Designing a nanobody against Lactococcus excisionase

A lone tyrosine, set in a helix, stands out at the site considered here on the target, excisionase from Lactococcus. The binder is a nanobody, with variable loops CDR1, CDR2 and CDR3. Every structure and every change in binding described here is computed, and none is measured.

Target sequence: MDINNFPDKLFTKKQLLEKFFPAIHKSTLERYMRDINKNDDFKEIISRPTSQMTLINAKGFFLYLKYKESQLHK

Starting nanobody: ELQLVESGGGLVQAGGSLTVSCAASGFTFSVFDMHWSRQAPGKERELVATIGVDGSTNYADTVKGRFTISRDNAKNTLYLQMNSLKPEDTAMYYCARRRPFGSRRVYWGQGTQVTVSG

Predicted complex (target, then binder):
């Protein structure tokens, strides 16, 4: 997948999955977000401007997935 | 712990060439944008070259055509090949990592001195 297909912009969880990651189920995204919140390199890709709104950087999430892939093979 | 260690600096005659390297550890090198900056005595630090996760490169006008930034993700190493060196290139050269998107904080190495005589 080409990094240029993933903009440096914030999206809701629903938008992120529908527009960029349709193979990822919502429950899977929520597990990744728990791990992302614990990772100092990636936690800033999640923004919570209100208690009821969670936004995710699409480019950031793609790079997080590439990071996860690298952990499995190294 | 995150470490960036520059090496390869030294004394070189004007018109000469030199490659400096940056060994990275403590993070996943391949998912970060990297860059080289330099600081000459009495001057502010200036950006020299950048290389993105996608391999795209950008150069300061003062070094364009003479310097080449590259990366080897398998070796966690960033390179700067410097050709046609001028006395004005004399500076401490720093490797830097940016946090992924959403943050502008950078992490710097200790630097390697490049001195161009002539």
């Amino acid at each position: 997948m080409d990094i240029n297909n993933f903009p440096d912009k914030l999206f809701t969880k629903k938008q992120l999955l529908e527009k960029f990651f349709p193979a990822i189920h919502k429950s899977t995204l929520e597990r990744y977000m728990r791990d992302i919140n614990k990772n100092d390199d990636f936690k800033e890709i999640i923004s919570r401007p209100t208690s009821q709104m969670t936004l995710i950087n699409a480019k950031g999430f793609f790079l997080y997935l590439k990071y996860k892939e690298s952990q499995l093979h190294k | 712990e995150l470490q960036l260690v520059e090496s390869g600096g030294g004394l070189v005659q004007a018109g000469g060439s030199l490659t400096v390297s940056c060994a990275a550890s403590g993070f996943t090198f391949s998912v970060f944008d990297m860059h080289w900056s330099r600081q000459a005595p009495g001057k502010e630090r200036e950006l020299v070259a950048t290389i993105g996760v996608d391999g795209s490169t950008n150069y300061a006008d003062t070094v364009k055509g003479r310097f080449t930034i590259s990366r080897d993700n398998a070796k966690n190493t960033l390179y700067l090949q410097m050709n046609s060196l001028k006395p004005e290139d004399t500076a401490m050269y720093y490797c830097a990592r940016r946090r992924p998107f959403g943050s502008r904080r950078v992490y710097w190495g200790q630097g390697t001195q490049v001195t161009v005589s002539g």

Numbering runs sequentially along each chain and follows no antibody scheme. Replacements are always in the nanobody, and each variant is built from and compared with the incumbent, the best design so far.

1. Problem: What happens when T28V exchanges a hydroxyl for a methyl group in CDR1? Solution: Predicted binding is improved. The starting design has no reliable placement on the target, whereas this variant settles with V28 against the target's helical Y67. A fully nonpolar side chain probably suits the aromatic ring better. The variant becomes the incumbent.

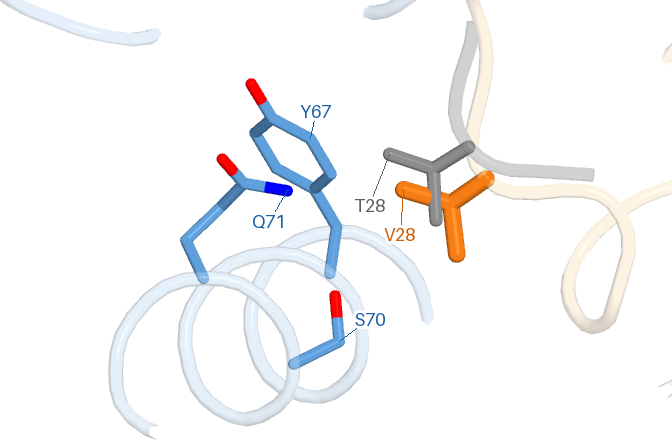
T28V beside target Y67, S70 and Q71, with the old side chain gray, the new one orange and target residues blue. Here and below, any dashes link polar atoms that lie close in one sampled model; some don't hold up in repeat predictions, and the text doesn't count them.

2. Problem: How does CDR3 take P100Y with F101N? Solution: The variant ranks worse. In the incumbent, P100 rests on target L63, and F101 lies against I45, N57, K59, G60 and L63. The variant cannot be placed with confidence. Polar asparagine may suit that largely nonpolar patch poorly, but losing the rigid proline could also matter.

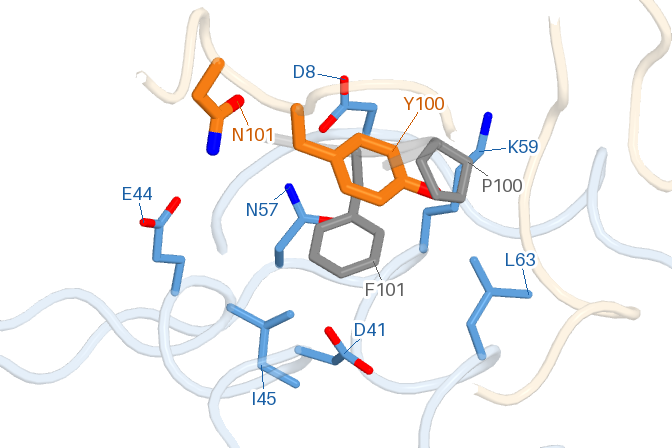
P100Y and F101N laid onto the incumbent's pose, near target I45, N57, K59 and L63.

3. Problem: What follows from V28D in CDR1 with R99K in CDR3? Solution: Predicted binding is greatly reduced. V28 meets target Y67 and R99 forms a salt bridge with target E44, but the variant has no dependable pose. Since lysine keeps the positive charge, aspartate beside the ring is the likelier cause, though neither replacement is isolated.

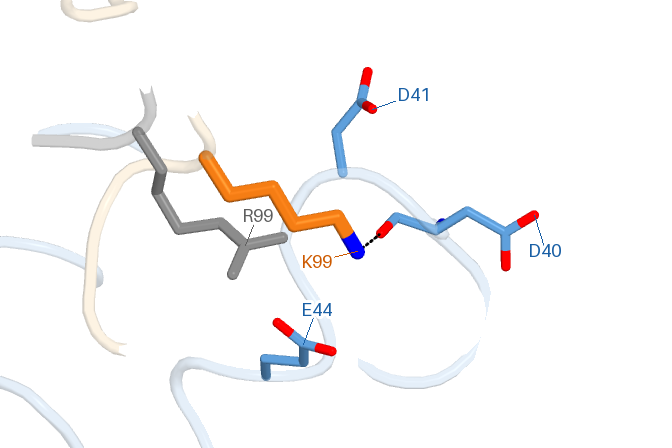
R99K with target D40, D41 and E44.

4. Problem: Does R97H, a shorter and mostly neutral side chain in CDR3, make a difference? Solution: The variant ranks about the same, and the incumbent stays. The salt bridge to target D41 disappears, as do the contacts of V31 with target L63 and V53 with target I3. F101 gains target E44, while R104 approaches the like-charged target K59. The bridge appears dispensable.

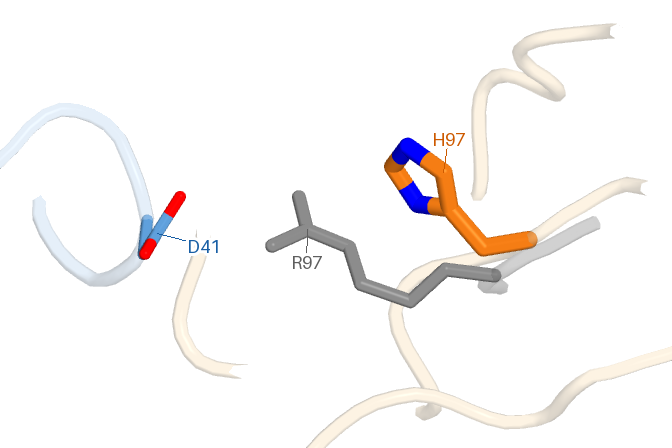
R97H with target D41.

5. Problem: What do R97N and G102S do together in CDR3? Solution: Their predicted effect is negative. The incumbent pairs R97 with target D41 and hydrogen bonds to target D8 through the G102 backbone, while the variant's position is uncertain. Because position 97 tolerates histidine, suspicion falls on the loss of glycine.

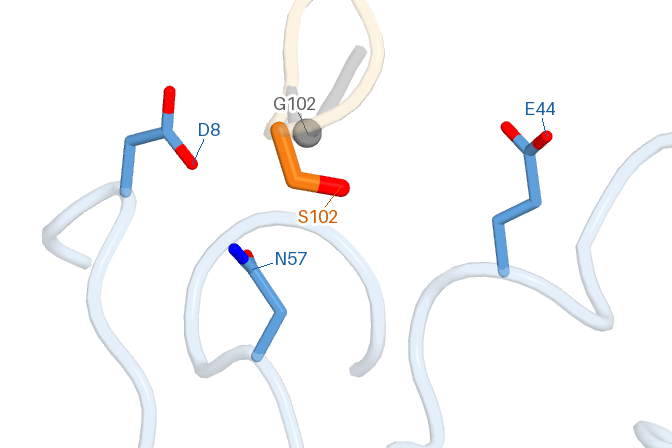
G102S with target D8, E44 and N57.

6. Problem: How do F101Y and G102I, both enlarging CDR3 residues, fare? Solution: The variant underperforms in silico. No clear arrangement succeeds the F101 packing around target I45 and the G102 bond to target D8. The added hydroxyl may be hard to bury, or isoleucine may crowd the loop.

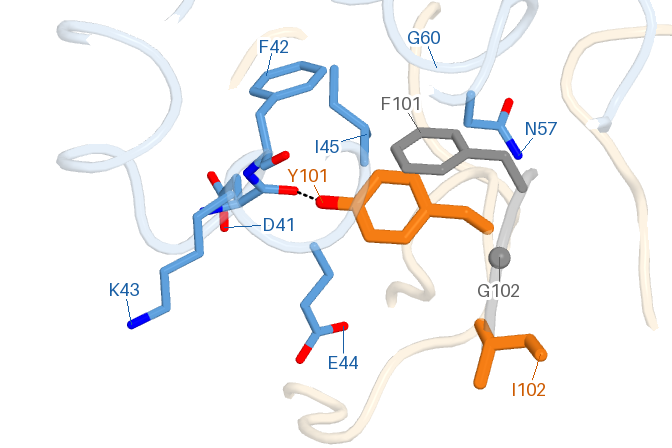
F101Y and G102I near target F42, E44, I45, N57 and G60.

7. Problem: What if P100G alone makes CDR3 more flexible? Solution: This replacement is expected to hurt. Proline leans on target L63, and with glycine the model finds no convincing complex. The ring plausibly supplies both a nonpolar contact and a restraint that positions neighboring F101.

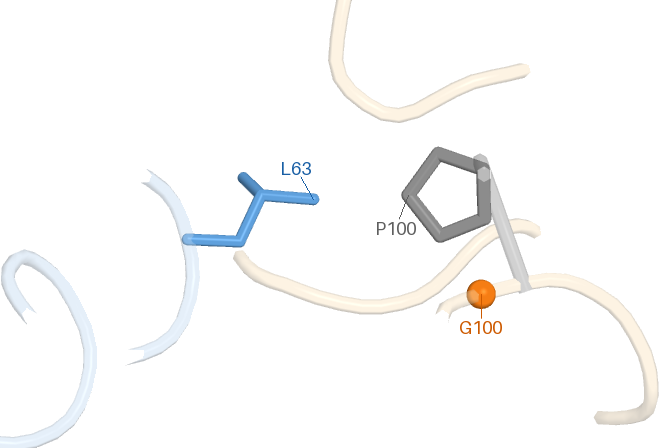
P100G with target L63.

8. Problem: What does G102S do by itself? Solution: Predicted binding is reduced. The incumbent's backbone bond to D8, in a target loop, gives way to an unresolved pose. Even a small side chain seems unwelcome, perhaps because the loop needs backbone angles that favor glycine. This replacement could account for the result of variant 5.

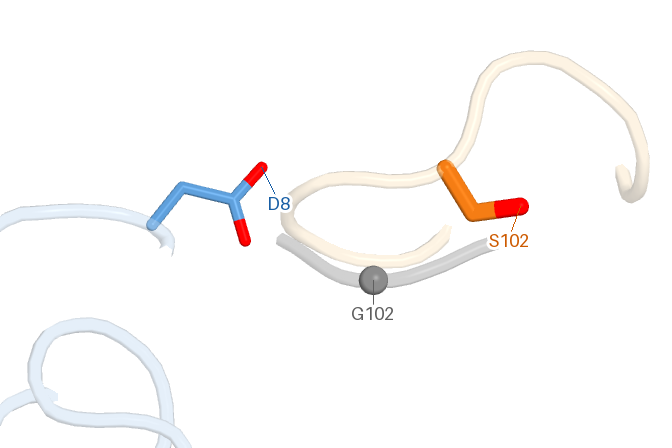
G102S laid onto the incumbent's pose, with target D8.

9. Problem: What does R97N do by itself? Solution: Predicted binding is essentially unchanged, so R97 stays. As with histidine, the bridge to target D41 goes, along with the contacts of V31 with target L63 and V53 with target I3. V28 picks up target D41 and F42, and F101 reaches target E44, which may compensate.

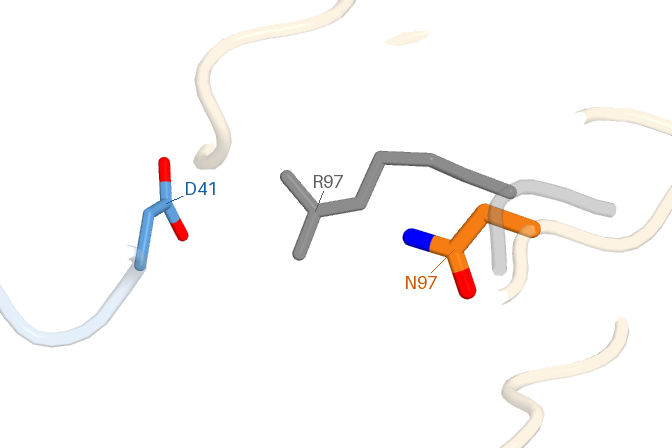
R97N with target D41.

10. Problem: How does F32R in CDR1 combine with R99H in CDR3? Solution: The pair ranks worse. F32 lies against target D41 and R99 pairs with target E44, whereas the variant lacks a trustworthy placement. Losing either the aromatic surface or the charge pair could be responsible.

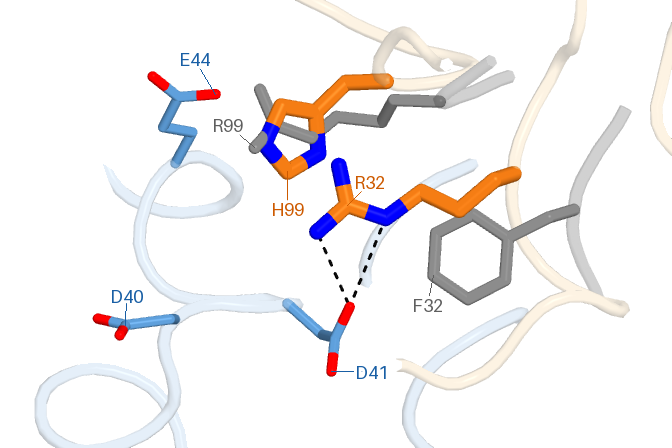
F32R and R99H with target D40, D41 and E44.

11. Problem: What comes of F101V with R105H, both in CDR3? Solution: The predicted effect is negative. Valine still touches target I45, N57 and K59 but misses G60 and L63, and histidine drops the R105 salt bridge to target E44. P100 loses target L63 and G102 loses target D8. V31 shifts from target L63 to K66 and Y67, while V53 gains L63. Valine may underfill the patch, though the lost bridge clouds that reading.

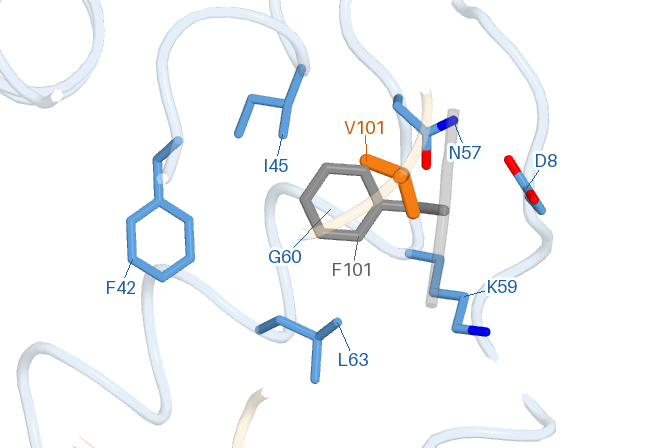
F101V near target I45, N57, K59, G60 and L63.

12. Problem: Where do P100E and G102H, an acid and a ring in CDR3, leave the design? Solution: It ranks far worse. The contacts of P100 with target L63 and G102 with target D8 give way to an undefined pose. A charge beside leucine and bulk in place of glycine may both contribute.

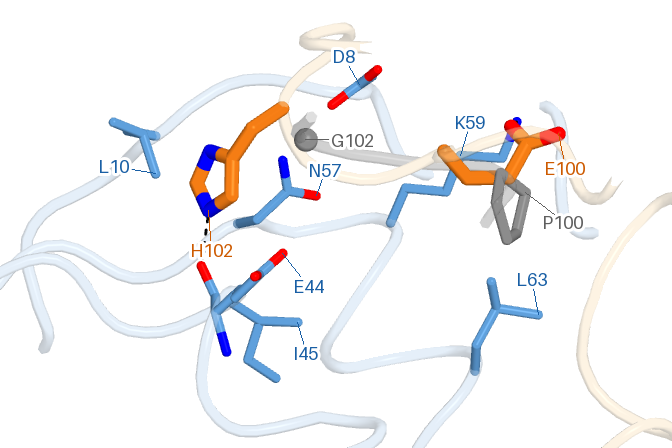
P100E and G102H near target D8, N57, K59 and L63.

13. Problem: What is the effect of removing a CDR3 hydroxyl with S103G? Solution: The variant underperforms in silico. Serine hydrogen bonds to E44 on a target helix, and without it the nanobody's placement is doubtful. Glycine probably costs that side-chain bond and may also loosen the loop.

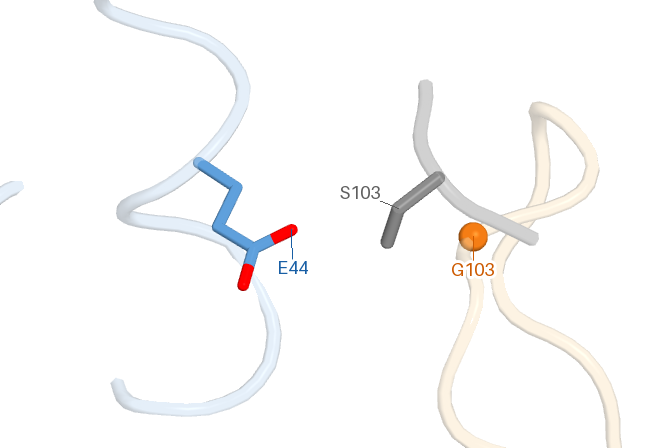
S103G laid onto the incumbent's pose, with target E44.

14. Problem: How does F32R fare alone? Solution: It is expected to hurt. Phenylalanine rests against target D41, and although arginine could in principle pair with that acid, no credible pose emerges. The ring's shape apparently matters more here than an opposite charge.

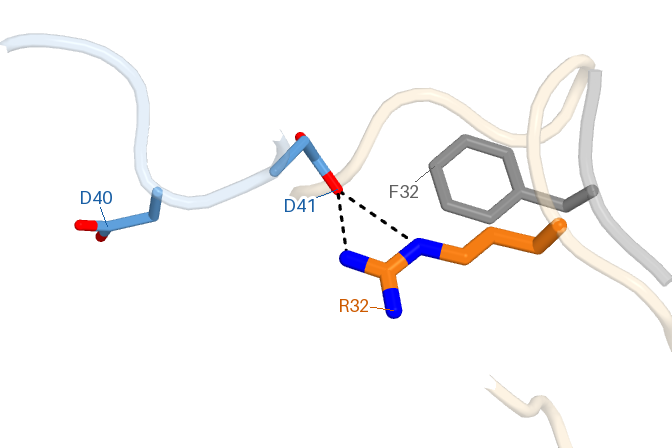
F32R with target D40 and D41.

15. Problem: What about F101M with G102E in CDR3? Solution: Predicted binding is reduced. The incumbent's F101 spans the target patch around I45 and L63, and G102 bonds to target D8, but the variant has no settled position. Glutamate may repel D8 or strain the loop, and flexible methionine may be a poor substitute for a flat ring.

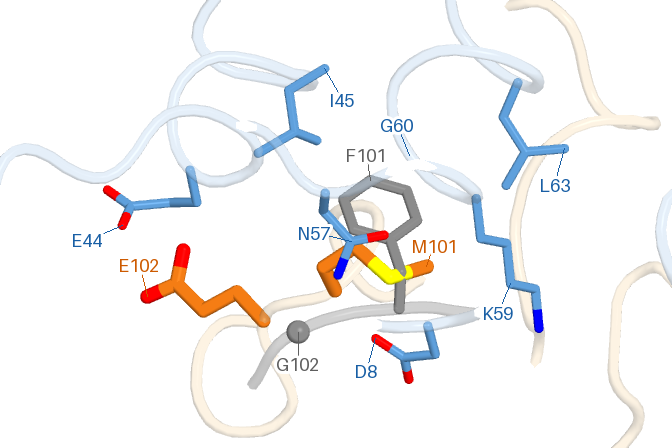
F101M and G102E near target D8, E44, I45 and L63.

16. Problem: What results from M34F in CDR1 with R104K in CDR3? Solution: Predicted binding is greatly improved, and both enter the incumbent. Lysine keeps arginine's salt bridge to target D8, and neither residue at 34 makes steady contact with the target. V31 moves from target L63 to K66 and Y67, and D54 meets target I3. F34 might reshape the loops from within, but the contacts neither explain so large a gain nor assign the credit.

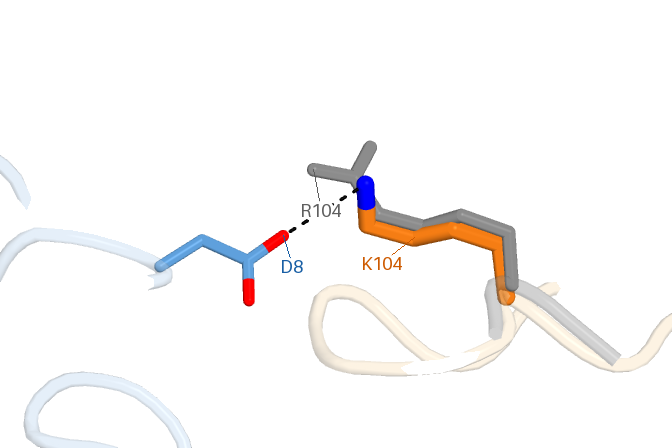
R104K with target D8.

17. Problem: What happens when R99L trades a charge for a nonpolar side chain in CDR3? Solution: The variant outperforms the incumbent in silico and takes its place. Arginine lies along target E44, forms a salt bridge with it and bonds to the target's D41 backbone. Leucine keeps only the packing. F101 now also touches E44 and R105 bonds to the target's D40 backbone, while D54 eases off target I3. Close fit around E44 may outweigh the charge pair.

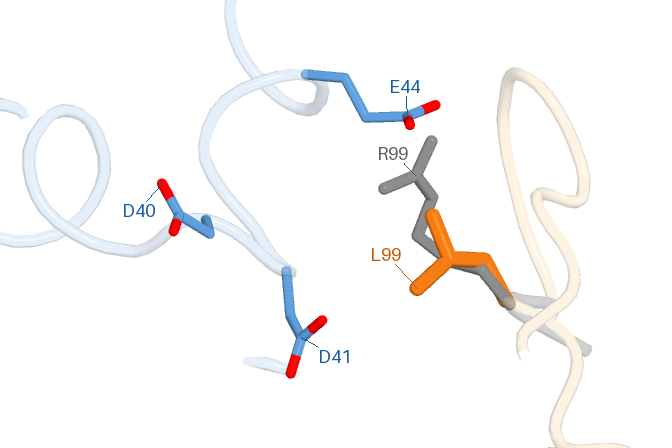
R99L with target D40, D41 and E44.

18. Problem: Does R105K, exchanging one basic CDR3 residue for another, matter? Solution: The predicted effect is roughly neutral, and R105 stays. Lysine gives up the bond to the target's D40 backbone and finds no lasting partner, while F101 loses target N57. Neither contact seems essential.

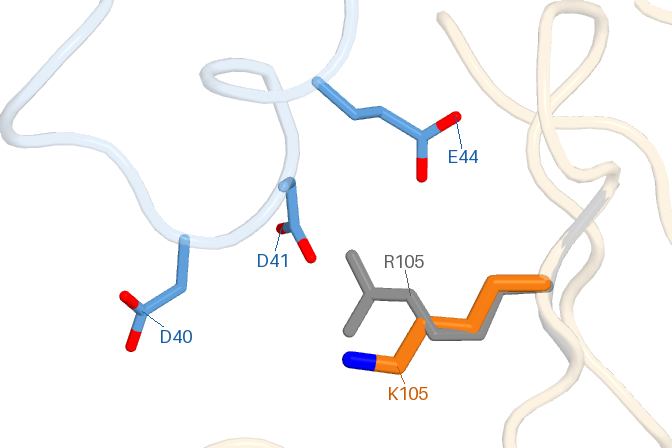
R105K with target D40, D41 and E44.

19. Problem: How do D54R in CDR2 and G102Y in CDR3 fare together? Solution: The variant ranks far worse. D54 only grazes target I3 and N4, G102 bonds to target D8, and the variant cannot be reliably positioned. A costly tyrosine would fit the other results at 102, although D54R may share the blame.

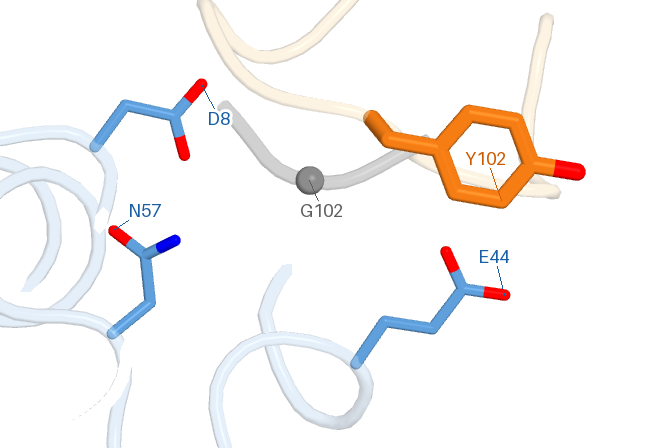
G102Y with target D8, E44 and N57.

The best design overall is variant 17, which carries T28V, M34F, R99L and R104K. It ranks far better than the start, and its interface is predicted with confidence.

Final nanobody: ELQLVESGGGLVQAGGSLTVSCAASGFVFSVFDFHWSRQAPGKERELVATIGVDGSTNYADTVKGRFTISRDNAKNTLYLQMNSLKPEDTAMYYCARRLPFGSKRVYWGQGTQVTVSG

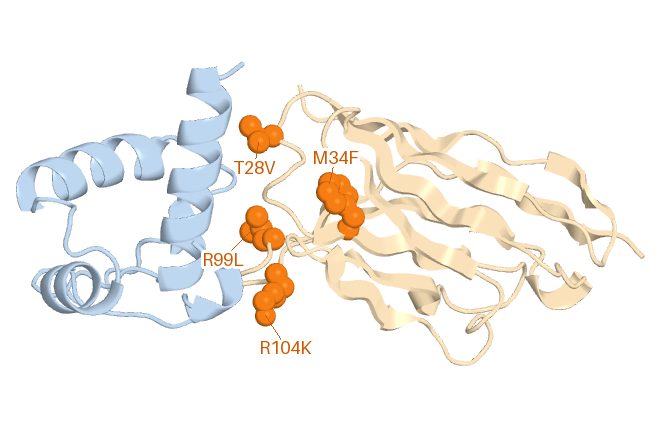
The final complex, with the target pale blue, the binder pale orange and side chains that differ from the start as orange spheres.

The predictions favor a binder whose CDR3 carries the interface. They favor a rigid P100 against target L63 and an aromatic F101 across the target patch that includes F42, I45, G60 and L63, although F101 is never replaced alone. Glycine at 102 bonds to target D8 through its backbone, the S103 hydroxyl reaches target E44, and a positive side chain at 104 pairs with D8. Lysine there is favored together with F34.

Around this core, the predictions favor packing by nonpolar side chains: V28 on target Y67, F32 on target D41 and L99 on target E44. V31 and V53 add modelled contacts but are untested, while positions 97 and 105 tolerate the single replacements tried. The changes to avoid are a side chain at 102, glycine at 100 or 103 and, less certainly, an acid at 28 or a smaller residue at 101. Despite the acids at this site, the predictions do not reward positive charge everywhere: at both 32 and 99, a nonpolar side chain ranks better than arginine.